# Side-chain swaps in a minibinder against a DUF1971 protein

The target is a DUF1971 domain-containing protein from Alphaproteobacteria.

Target sequence: MSDPDIQVSRAQPYRSTPIFDENSLPVALRERHDTKPGVWGLIRVLEGRLKLTILDPLYEAILEPDRPGVVIPQQPHFVTPIGAMKMQVDFYKEPPSTEP

Starting binder sequence: ESEAARIARENLAEFREFAREFGDEEILRILLREAPEAFRRIARLYERAYPGERFDIDDPLVAYMVEVLFAQMSLEEQAEVLRVLRRAARRRRQ

All structures and outcomes here are computed predictions that have not been checked by measurement.

The first candidate is V68P. Predicted verdict: neutral. In the binder's fourth helix, Val68 rests against the target's Phe20. Proline keeps that nonpolar contact and also reaches target Pro26. Elsewhere, binder Arg20 meets target Glu31, while binder Asp59 loses its salt bridge to target Lys36. The gains and losses may cancel, and the starting design remains the template on which swaps are made.

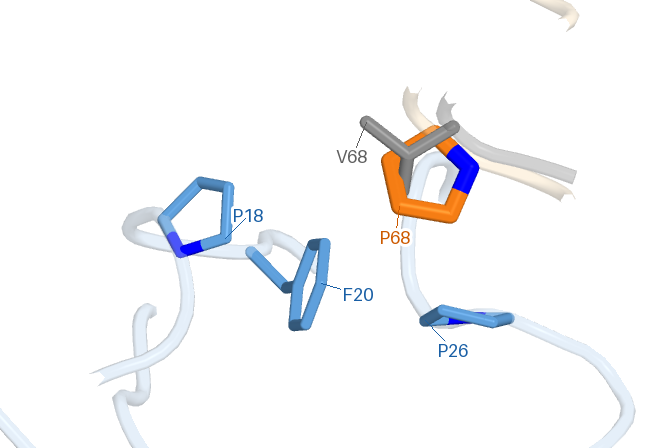
V68P near target Pro18, Phe20 and Pro26, with the old side chain gray, the new one orange and the target's residues blue. In every panel, a dashed line is a polar contact in that particular model; the text follows the consensus of the predictions, so the two can differ.

If the binder is given A49Y+P60E, it will likely bind the target far better. Ala49, in the third helix, has no stable partner, whereas tyrosine reaches the target's Pro18. Aromatic rings often sit well against proline. In the fourth helix, Glu60 lies against target Lys36 as Pro60 did, now with a complementary charge. Binder Asp58 gains a backbone hydrogen bond to that lysine as Asp59 lets go of it, and binder Leu61 leaves target Phe91. Either swap could drive the improvement, and both enter the template.

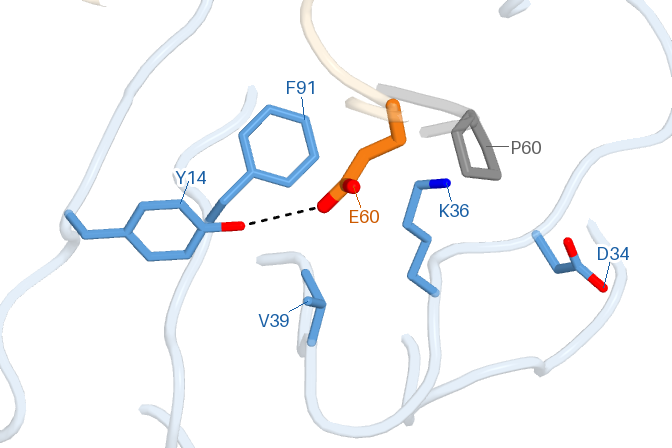
P60E with target Tyr14, Asp34, Lys36, Val39 and Phe91.

Y46R+E60K is expected to weaken binding sharply. Tyr46, in the binder's third helix, hydrogen-bonds to target Arg15, and arginine replaces that bond with a close approach of like charges. Binder Asp59 and Leu61 also lose their salt bridge and packing with Arg15. New interactions, including a salt bridge from Lys60 to target Asp34, apparently fail to compensate. Repulsion is a plausible cause, though the swaps cannot be judged separately. Neither is kept.

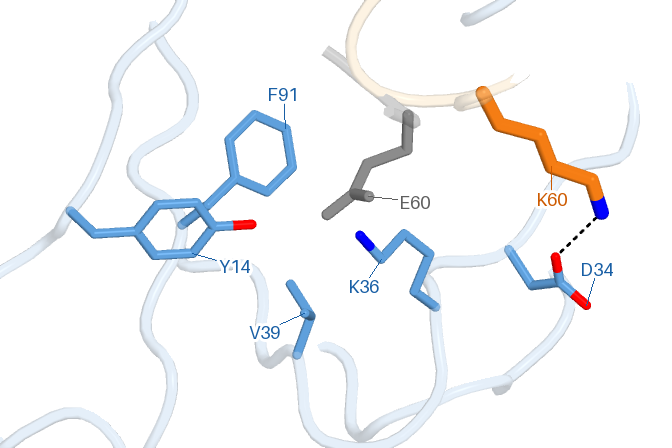
E60K with target Tyr14, Asp34, Lys36, Val39 and Phe91.

I'd call E60Q+M65Y a heavy loser for predicted binding. Glutamine removes the binder's negative charge beside target Lys36, while tyrosine puts a rigid ring where flexible Met65, also in the fourth helix, meets target Pro18. The binder can no longer be placed reliably on the target, so there are no new contacts to explain the loss. The template stands.

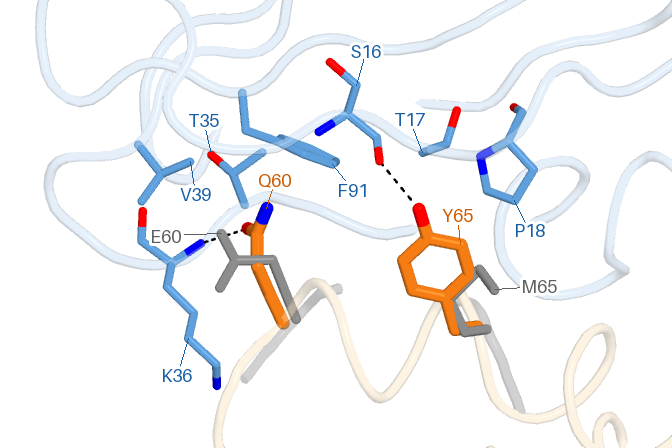
E60Q+M65Y with target Ser16, Thr17, Pro18, Thr35, Lys36, Val39 and Phe91.

For binding to the target, R16Q is predicted to be detrimental. Arg16, in the binder's first helix, lies against target Val27 and hydrogen-bonds to the backbone of target Asn23. Glutamine preserves the packing but drops the bond, probably because it is too short to reach. The template keeps arginine.

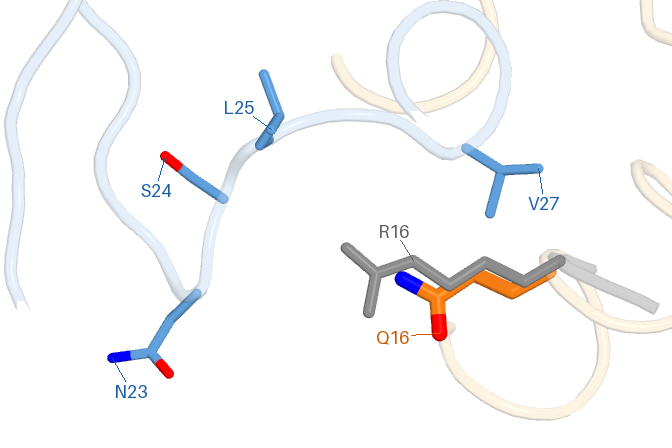
R16Q beside target Asn23, Ser24, Leu25 and Val27.

If the binder undergoes D24E+Y64K, its complex with the target is expected to form less readily. In the second helix, Asp24 only grazes target Ala28, while the longer glutamate settles against it and bonds to its backbone. In the fourth helix, Lys64 retains tyrosine's contacts with target Leu29 and Phe91 but gives up His33 and a hydrogen bond to the Asp34 backbone. Losing the ring and its hydroxyl may cost more than the glutamate earns, and the pair is dropped.

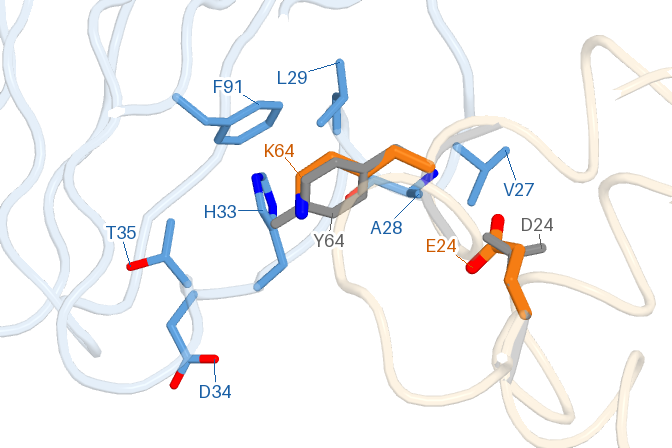
D24E+Y64K among target Ala28, Leu29, His33, Asp34 and Phe91.

Next is Y49L+Y50K. Predicted verdict: a large loss. Leucine at binder position 49 fails to maintain the contact with target Pro18. In the following loop, Lys50 still hydrogen-bonds to the backbone of target Ser16, as Tyr50 does. That points toward the missing ring at 49, although a new positive charge near target Arg15 could also hurt. Both tyrosines stay.

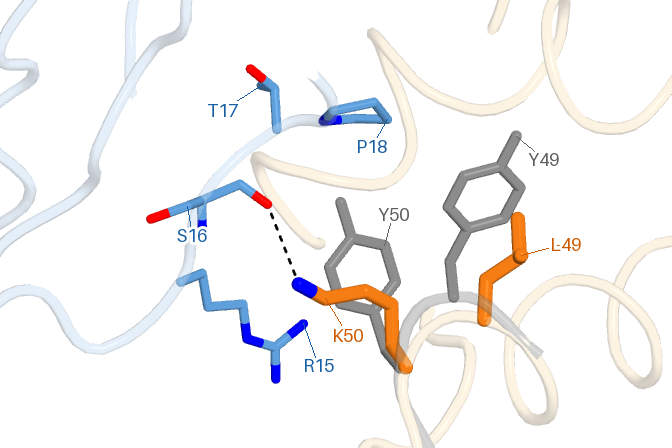
Y49L+Y50K along target Arg15, Ser16, Thr17 and Pro18.

Given Y46E+M65W, the binder will likely bind the target far worse. The swaps remove the tyrosine that bonds to target Arg15 and put a bulky tryptophan in place of the methionine against target Pro18. Glutamate might seem a natural partner for arginine, but no dependable arrangement of the complex emerges, leaving the cause unresolved. The template is unchanged.

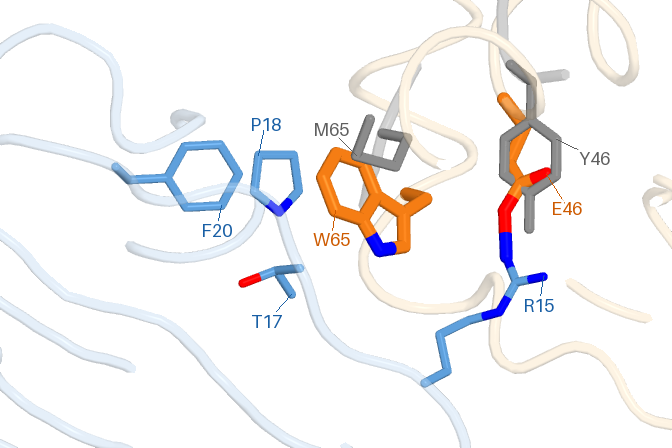
Y46E+M65W with target Arg15, Thr17, Pro18 and Phe20.

R16K+R20A is expected to weaken binding. Lysine keeps the charge at binder position 16 but only brushes the target, without the bond to Asn23. One turn along the first helix, alanine gives up Arg20's salt bridge to target Glu31 and most of its contact with Val27 and Glu31. New links from binder Asp24 to target Ala28 and binder Asp56 to target Lys36 seem insufficient to make up for this. Both arginines remain.

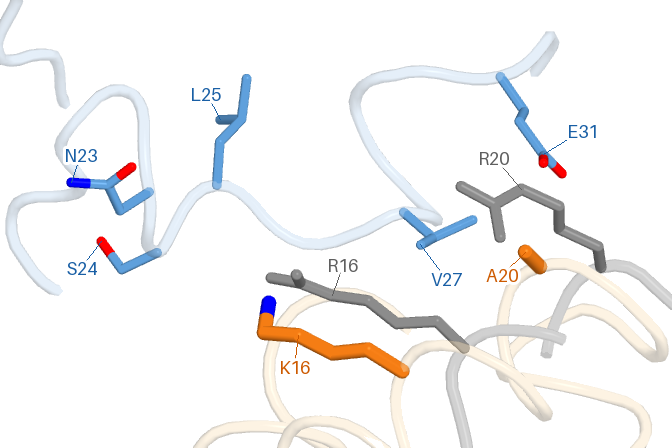
R16K+R20A near target Asn23, Ser24, Leu25, Val27 and Glu31.

I'd call A63F neutral for predicted binding. Ala63, in the binder's fourth helix, hardly reaches target Ala28, and phenylalanine does no more, suggesting that the ring finds no surface to cover. Binder Leu61 picks up target Tyr14 and Phe91 without a clear benefit. The swap is not carried forward.

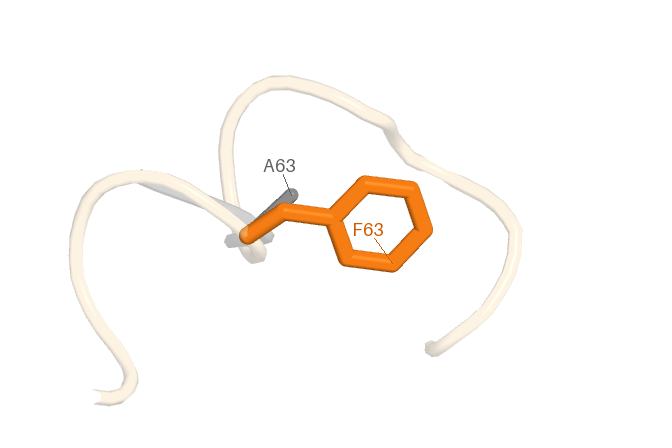
A63F, with no target residue close enough to be drawn.

For binding to the target, D59Y+E67V is predicted to be highly detrimental. Asp59, in the loop before the binder's fourth helix, forms a salt bridge with target Arg15. Glu67, within that helix, rests on target Pro26 and hydrogen-bonds to the Val27 backbone. Tyrosine lacks the charge for the bridge, and valine's side chain cannot hydrogen-bond. With the binder's placement now uncertain, neither swap can be singled out, and both are discarded.

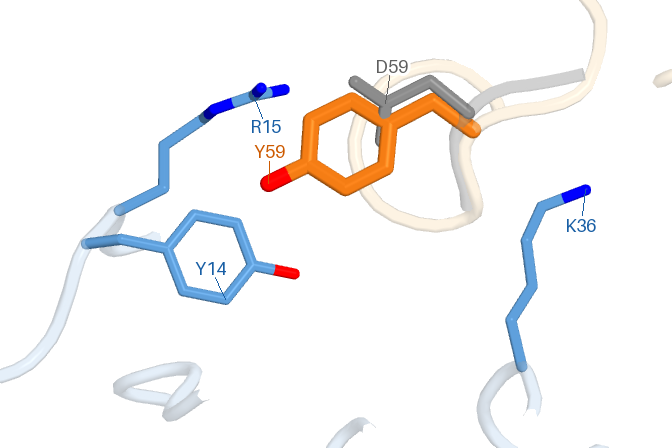
D59Y overlaid on the template's pose, with target Tyr14, Arg15 and Lys36.

If the binder undergoes L61V, its complex with the target is expected to form more readily. Leu61, in the binder's fourth helix, leans on target Arg15, while the smaller valine also nestles against Tyr14 and Phe91. A compact side chain may fit this spot better. The contacts alone do not explain the gain, since leucine reaches the same residues in the neutral A63F candidate. Val61 joins the template.

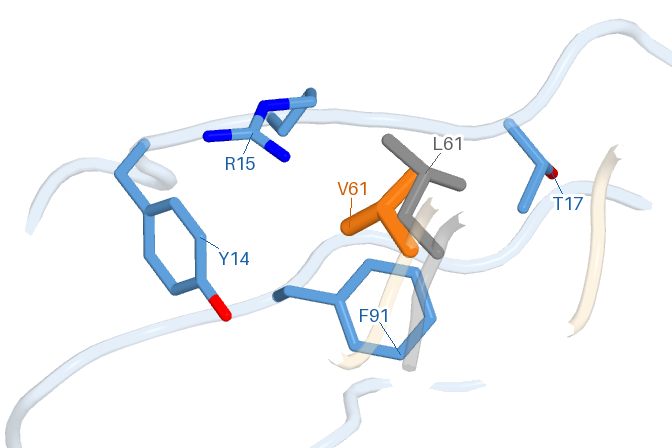
L61V with target Tyr14, Arg15, Thr17 and Phe91.

Next is D59E. Predicted verdict: neutral. Glutamate in this binder loop preserves the salt bridge to target Arg15, and its extra length adds packing against Arg15 and Tyr14 and a hydrogen bond to Tyr14. The shared charge may matter more than these additions. The template keeps Asp59.

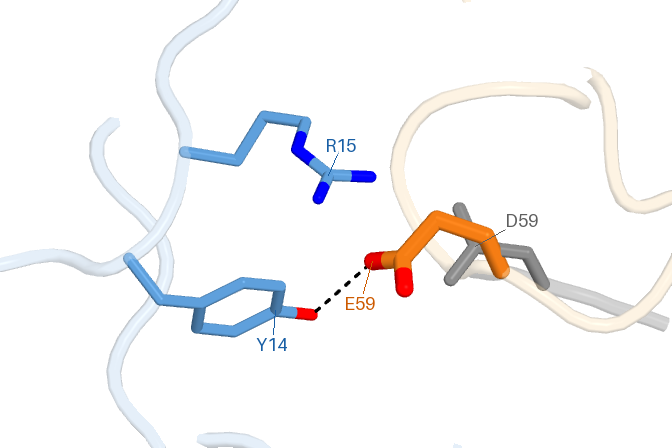
D59E beside target Tyr14 and Arg15.

If the binder is given V61W, it will likely bind the target far worse. Tryptophan still meets target Arg15 and Phe91 but loses Tyr14. Binder Tyr46 loses its hydrogen bond to Arg15, binder Glu53 its packing there, and binder Glu60 its bond to the target's Lys36 backbone. The large ring probably crowds these partners apart. Valine stays.

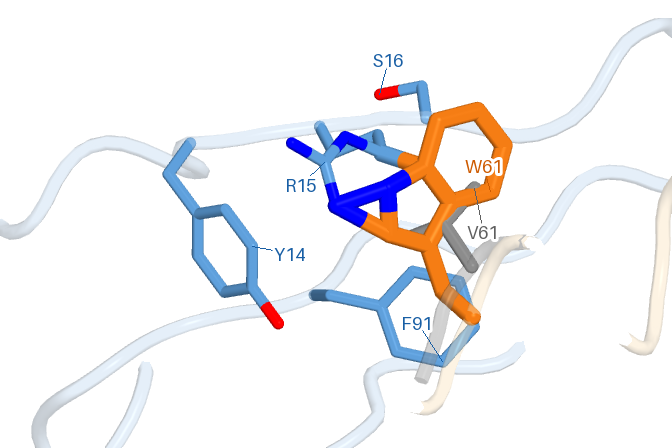
V61W with target Tyr14, Arg15, Ser16 and Phe91.

E53Q+E67N is expected to weaken binding greatly. Glutamine removes the charge with which Glu53, in a binder loop, pairs with target Arg15. Asparagine shortens and neutralizes the side chain that reaches target Pro26 and the Val27 backbone. Either change could matter, but the modelled complex is too uncertain to tell. Neither swap is kept.

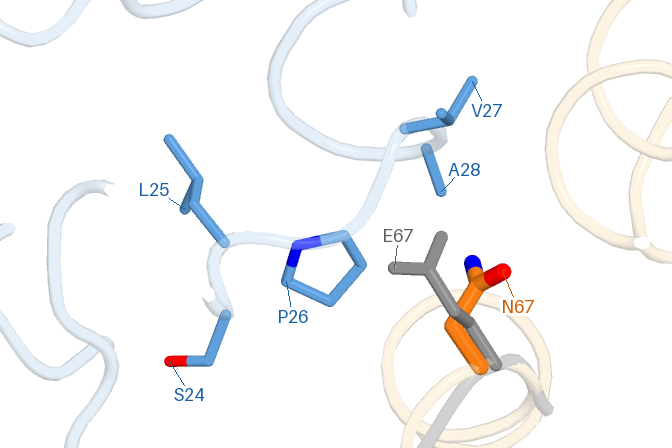
E67N overlaid on the template's pose, with target Ser24, Leu25, Pro26, Val27 and Ala28.

I'd call Y46L+E67D a big loser for predicted binding. Binder Asp67 retains glutamate's contacts with target Pro26 and Val27, whereas Leu46 loses the hydrogen bond to target Arg15 and finds no lasting replacement. That suggests the tyrosine matters, though the shorter acid may also shift the fit: binder Ala19 leaves Val27, and binder Glu53 stops packing against Arg15. The template stands.

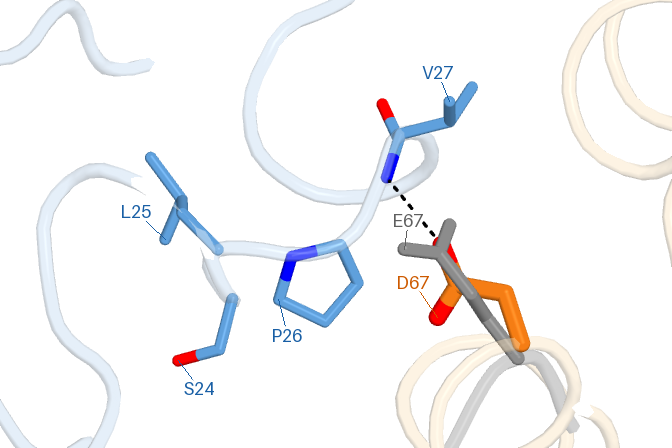
E67D near target Ser24, Leu25, Pro26 and Val27.

For binding to the target, A63K+V68P is predicted to be beneficial. Where alanine hardly reaches the target, the long, flexible Lys63 hydrogen-bonds to the backbone of target Asp34. Pro68 again adds target Pro26 to the Phe20 contact, and binder Tyr50 settles against target Ser16. V68P alone is neutral on the starting design, which hints at a role for lysine, but the template has changed since then. Both swaps are kept.

The best design therefore carries A49Y+P60E+L61V+A63K+V68P and is predicted to bind far better than the start, with a confidently modelled interface.

Final binder sequence: ESEAARIARENLAEFREFAREFGDEEILRILLREAPEAFRRIARLYERYYPGERFDIDDEVVKYMVEPLFAQMSLEEQAEVLRVLRRAARRRRQ

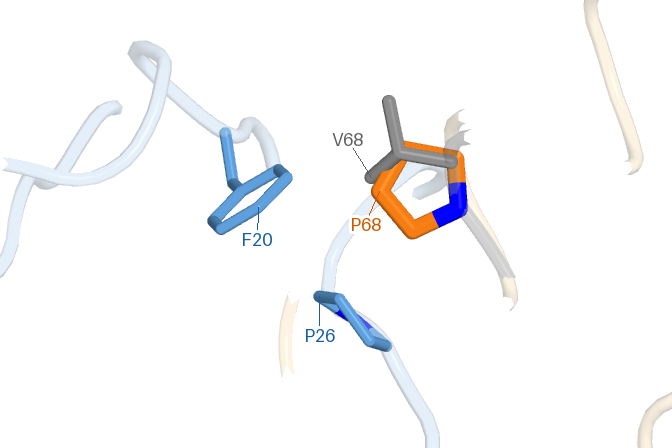
V68P beside target Phe20 and Pro26.



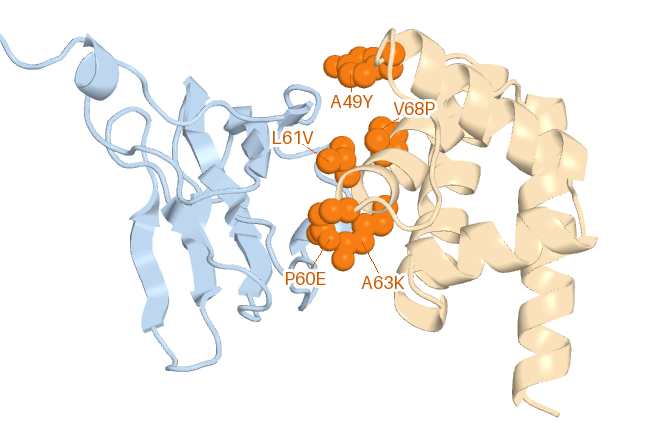
The whole final complex, with the target pale blue, the binder pale orange and side chains that differ from the start as orange spheres.

The predictions favor a binder that surrounds target Arg15 with a hydrogen-bonding tyrosine at 46, acids at 53 and 59, and a compact nonpolar residue at 61. Binder Tyr49, Tyr50 and Met65 cover the neighbouring target Ser16 and Pro18. Around target Pro26 and Val27, they favor binder arginines at 16 and 20, glutamate at 67, and proline or valine at 68. Binder Glu60, Lys63 and Tyr64 engage the target loop from His33 to Lys36. Several of these preferences rest on paired swaps, so individual contributions remain uncertain. The predictions argue against bulk at 61 and, more tentatively, against large rings at 65, positive charge near target Arg15, and removing the interface's tyrosines or acids.